The target is a phage tail protein from Staphylococcus.

Target sequence: MVSVLVDNNEVVLHFGLGELMALDRDLGFEVKKVKLGSGLGFLVPKLEEGDVVGLAIMLKAATSRQPYPLKTEAQLESALVYAHETYGSFEAFGKVVIEEMGKHVLTQDLIKKHQKD

Starting binder: MTPIERLERRFERAKTRDEKIETGLAALRLLRAAPGDPALRAAFQEFLLAQAQKFEDDDELIDEYIRRFEEEEARLDREERRRRRAA

All structures and binding changes here are computed predictions, not laboratory measurements.

We begin with L49F, in the binder's third helix, where Leu49 rests against the target's Leu36. The mutant is predicted to bind better and becomes our reference. Phe49 keeps that contact and also reaches the target's Leu17, Leu20 and Leu106, so the larger ring probably fills a hydrophobic patch that leucine only partly covers.

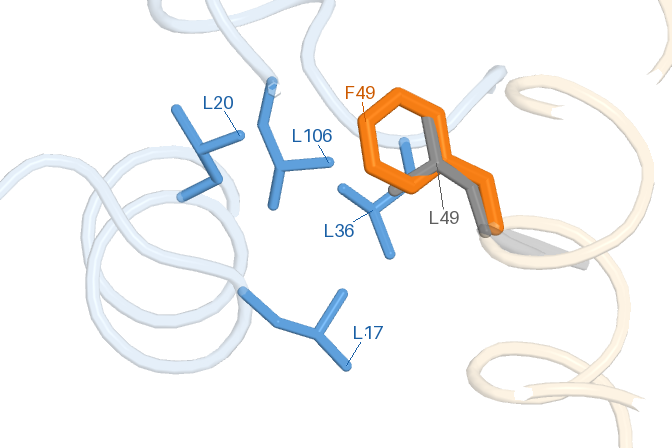
L49F beside target Leu17, Leu20, Leu36 and Leu106, with the old side chain gray, the new one orange and the target's residues blue. Dashes in these pictures mark polar contacts in a single prediction; the text counts only contacts that most of the models share.

Now take I66Q, F69V and E70T, in helix 4. Ile66 touches the target's Gly18, Met21 and Arg65, Phe69 its Leu17 and Leu106, and Glu70 pairs with its Arg65 while lying near its Glu19. These substitutions are predicted to destabilize the complex severely. No reliable pose emerges, perhaps because hydrophobic surface and a salt bridge are given up together.

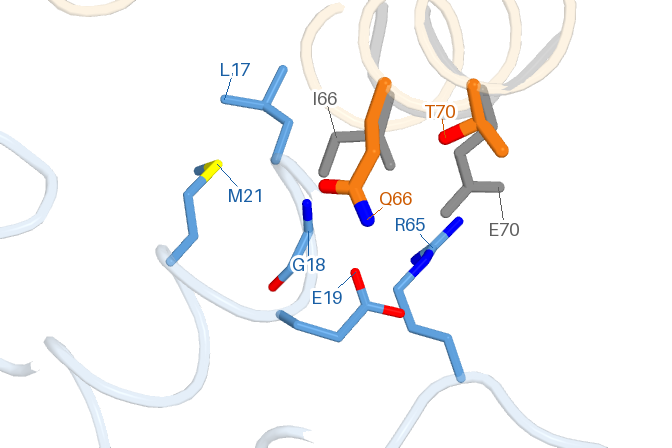
I66Q and E70T, laid onto the earlier pose, near target Leu17, Gly18, Glu19, Met21 and Arg65.

In helix 2, L28A shortens a leucine that leans on the target's Val105. Predicted binding is far worse. Ala28 holds no steady contact, and the binder's Leu48 loses the target's Leu106, suggesting that Leu28 supports the surrounding packing.

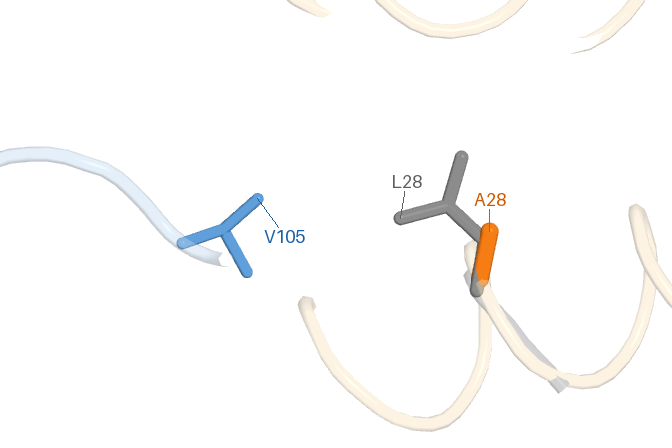
L28A beside target Val105.

Next we pair P35Q, at a loop position without steady target contact, with E70D, at the glutamate near the target's Arg65 and Glu19. The pair is predicted to stabilize the complex, and we carry both forward. Gln35 also stays clear of the target, while Asp70 loses the salt bridge and remains near Glu19. These contacts don't explain the gain.

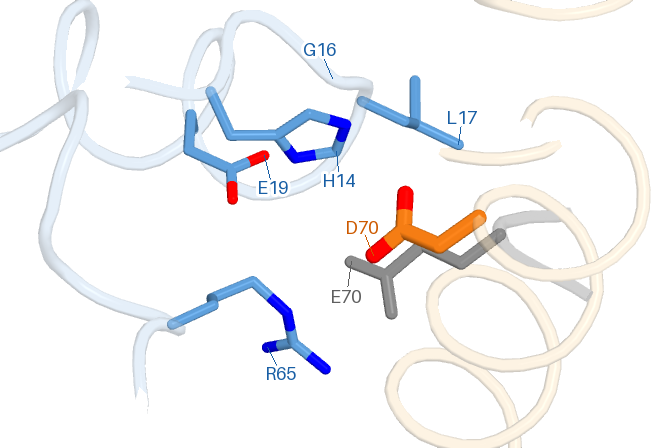
E70D among target His14, Gly16, Leu17, Glu19 and Arg65.

D59P replaces a helix 4 aspartate that has no lasting contact with the target. Predicted binding is essentially unchanged, so the reference stays. Pro59 makes no contact either, and it is probably tolerated because it sits at the start of the helix.

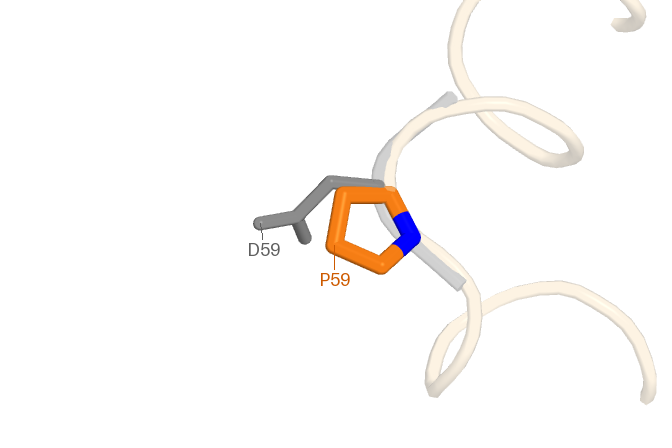
D59P, with no target residue close enough to draw.

Consider two isomer swaps, L48I and I66L. Leu48 touches the target's Leu106, and Ile66 its Leu17, Gly18 and Arg65. This mutant is predicted to bind worse. Ile48 trades Leu106 for Leu17, while Leu66 keeps the same partners. Side-chain shape seems to matter, though we can't say at which position.

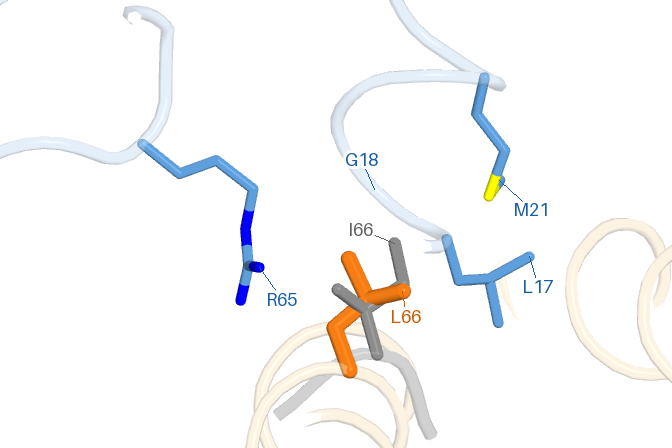
I66L near target Leu17, Gly18, Met21 and Arg65.

F49L with I66A alters the ring among the target's four leucines and the isoleucine over its Leu17, Gly18 and Arg65. The model predicts much worse binding and cannot place the binder with confidence. Both side chains shrink, plausibly leaving too little packing around Leu17.

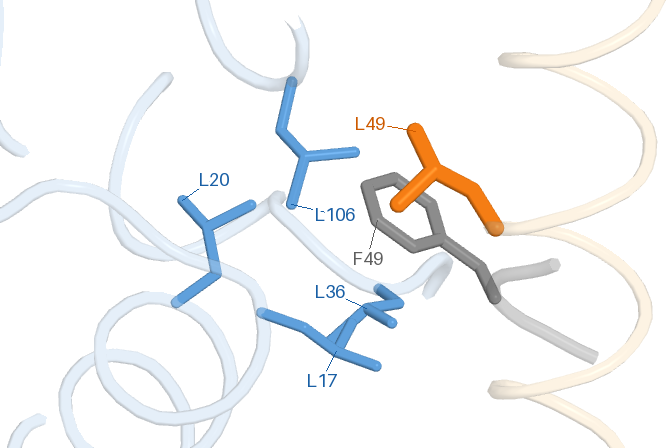
F49L with target Leu17, Leu20, Leu36 and Leu106.

R41E reverses a charge in helix 3, where Arg41 hydrogen-bonds to the target's Gln108 and forms a salt bridge with its Asp109. This is predicted to destabilize the complex greatly. Glu41 puts a negative charge beside Asp109, and contacts from binder Leu28 to target Val105 and binder Ile66 to target Leu17 disappear. Repulsion has likely replaced an anchoring attraction.

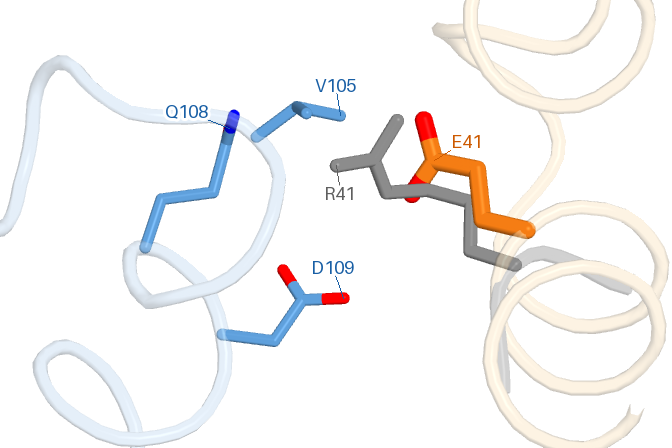
R41E near target Val105, Gln108 and Asp109.

We turn to E46D, Y65L and I66L. The binder's Glu46 pairs with the target's Lys35, and its Tyr65 and Ile66 both cover the target's Leu17. Binding is predicted to be far worse, with no dependable pose. A shorter acid, a missing ring and altered branching could each contribute.

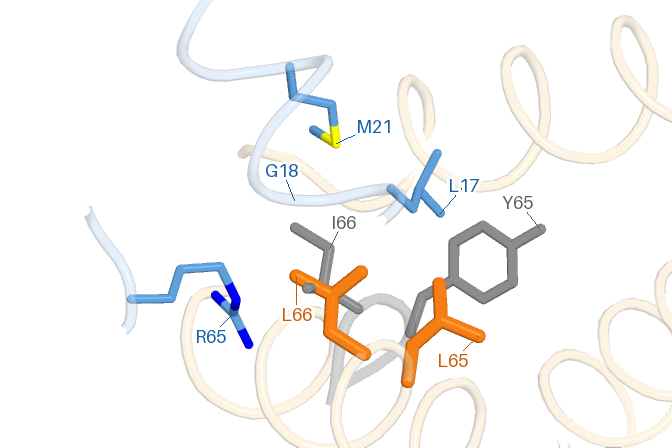
I66L and Y65L near target Leu17, Gly18, Met21 and Arg65.

L28V, Q53E and F69W span three helices. Leu28 touches the target's Val105, Gln53 hydrogen-bonds to the backbone of its Val31 and Val34, and Phe69 lies against its Leu17 and Leu106. The combination is predicted to destabilize the complex heavily, leaving the pose uncertain. Glutamate cannot donate hydrogen bonds as glutamine does, though the smaller valine or bulkier tryptophan may matter as much.

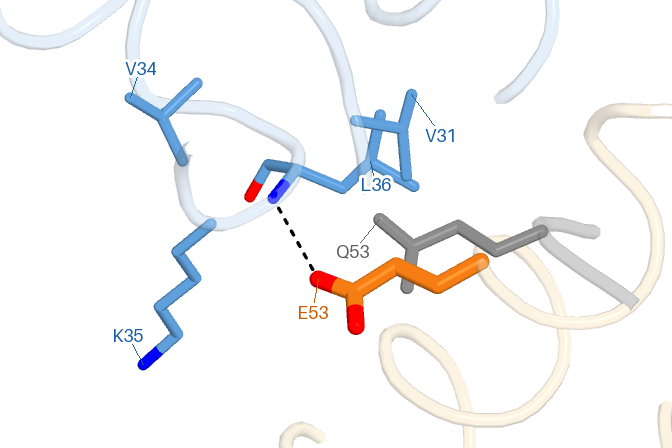
Q53E beside target Val31, Val34, Lys35 and Leu36.

Now come A52G and D70E. Ala52, in helix 3, nestles against the target's Leu17 and Met21, and Asp70 lies near its Glu19. The mutant is predicted to bind much worse. Gly52 only grazes Met21, and Glu70 still neighbors Glu19. The binder also loses its Leu28–Val105 and Phe49–Leu106 contacts and Gln53's bond to Val34. Glycine may loosen the helix, but its effect isn't isolated.

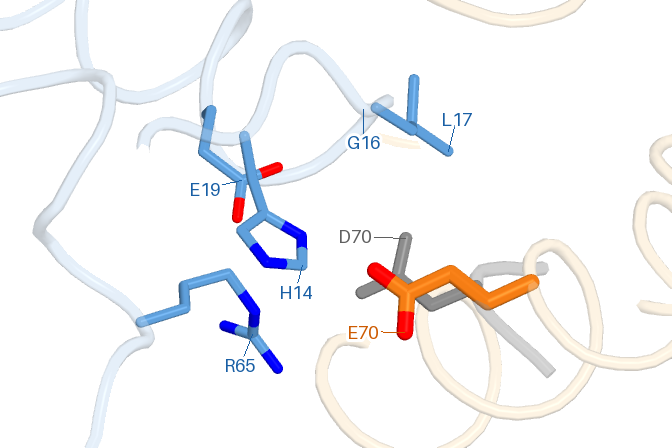
D70E among target His14, Gly16, Leu17, Glu19 and Arg65.

Let's look at R32A, Q51M and Q53R. Arg32 rests on the target's Val105, Gln51 has no steady contact, and Gln53 bonds to the target backbone at Val31 and Val34. Together they are predicted to stabilize the complex, giving us a new reference. Ala32 still touches Val105, Met51 has no steady partner, and Arg53 keeps the Val34 bond while lying against the target's Leu36.

Elsewhere, the binder's Gln45 gains the target's Leu110, its Asp70 gains His14, and its Glu73 bonds to the Leu106 backbone. Binder Leu28 and Glu73 leave Val105, and binder Glu56 leaves Met21. The interface seems to resettle, and no single substitution can take the credit.

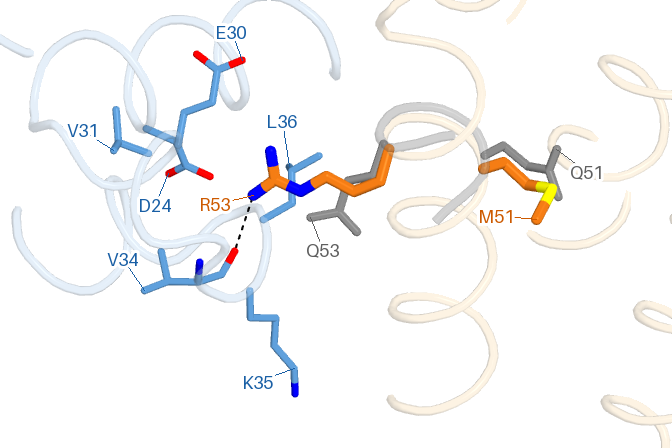
Q53R and Q51M near target Asp24, Glu30, Val31, Val34, Lys35 and Leu36.

Y65V, I66S and R84L all fall in helix 4. Tyr65 and Ile66 cover the target's Leu17, while Arg84 has no steady contact. Predicted binding drops sharply. Val65 and Ser66 merely brush the target, Leu84 stays away, and the binder's Phe69 and Glu73 lose contacts with Leu106. New polar links, from binder Asp63 to target Arg65 and binder Asp70 to target His14, apparently cannot replace the packing.

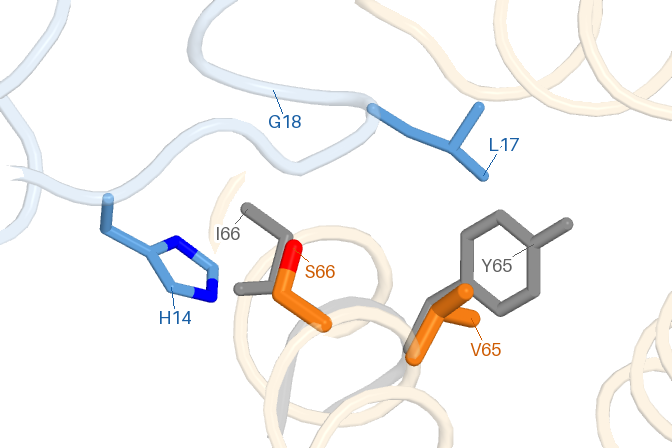
I66S and Y65V, with the old binder laid onto the new pose, near target His14, Leu17 and Gly18.

Take E56T, Y65F and D70N. Glu56 lies near the target's Glu30, Tyr65 on its Leu17, and Asp70 against its His14 and near its Glu19. This mutant is predicted to bind far worse, and no convincing pose appears. Removing two like-charge pairings ought to help, so the contacts offer little explanation.

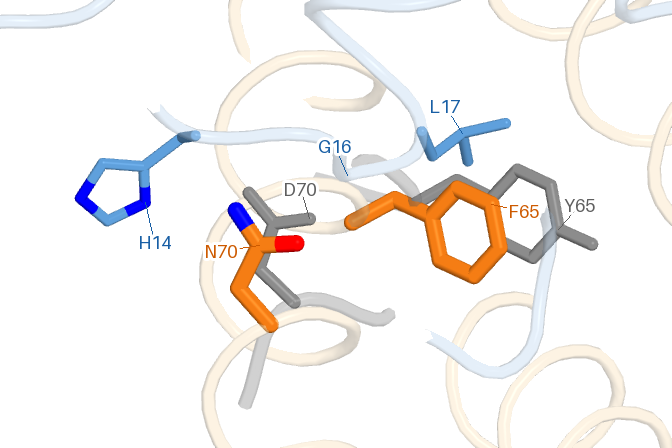
D70N and Y65F near target His14, Gly16 and Leu17.

F49L now appears alone, at the ring touching the target's Leu17, Leu20, Leu36 and Leu106. It is predicted to destabilize the complex. Leu49 reaches only Leu36. The binder's Glu73 slips from Leu106 to Val105, where its Leu28 replaces Ala32. This supports the idea that the ring ties the leucine patch together.

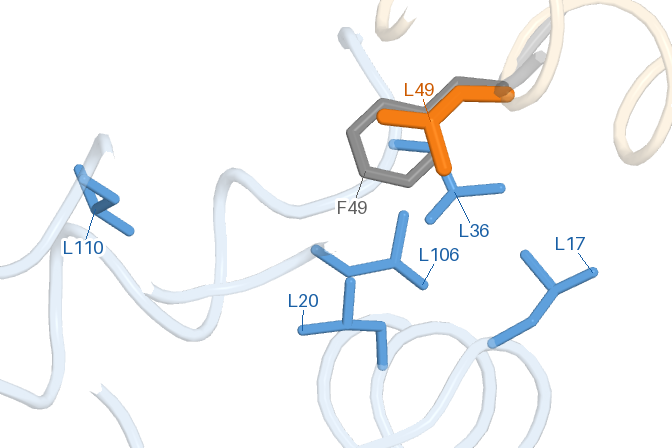
F49L with target Leu17, Leu20, Leu36, Leu106 and Leu110.

Q45D, A52G and R53N run along helix 3. Gln45 and Arg53 bond to the target backbone at Leu106 and Val34 respectively, and Ala52 touches the target's Leu17. The prediction is much worse binding, without a trustworthy pose. The shorter side chains may fail to reach their partners, and glycine may weaken the helix.

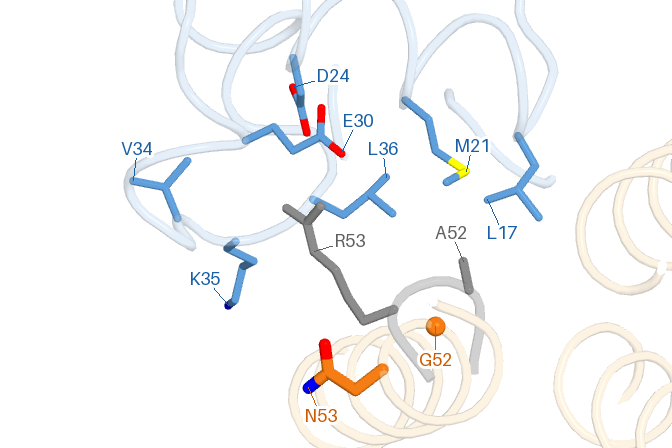
R53N and A52G, laid onto the earlier pose, near target Leu17, Met21, Asp24, Glu30, Val34, Lys35 and Leu36.

Our best design therefore carries R32A, P35Q, L49F, Q51M, Q53R and E70D. It is predicted to bind far better than the starting binder, with a confidently modelled interface.

Final binder: MTPIERLERRFERAKTRDEKIETGLAALRLLAAAQGDPALRAAFQEFLFAMARKFEDDDELIDEYIRRFDEEEARLDREERRRRRAA

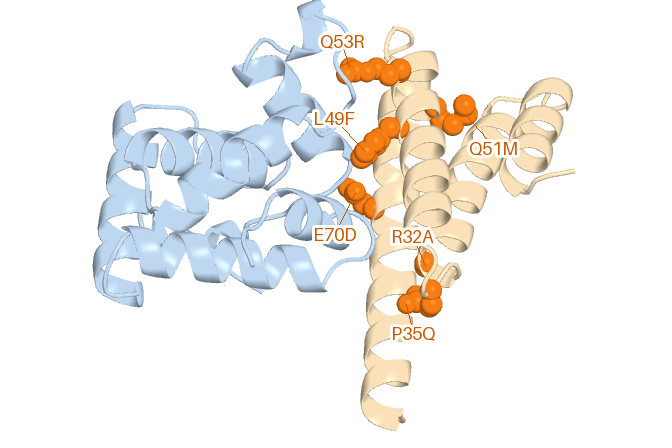
The final complex, with the target pale blue, the binder pale orange and side chains that differ from the start as orange spheres.

So what does this target want? The predictions favor hydrophobic cover for its Leu17, Leu20, Leu36 and Leu106, centered on phenylalanine at binder position 49. Around that, they favor keeping Ala52, Tyr65, Ile66 and Phe69, although these are only tested in combinations. Near the target's Val105, they prefer leucine to alanine at binder position 28, even though that contact is absent from the final model.

At the rim, the predictions favor a positive Arg41 facing the target's Asp109, Glu46 opposite its Lys35, and long hydrogen-bond donors at binder positions 45 and 53 to reach its backbone. Single substitutions support only Arg41 among these. The things to avoid are an acid at position 41, smaller side chains over the leucine patch and, more tentatively, glycine at position 52.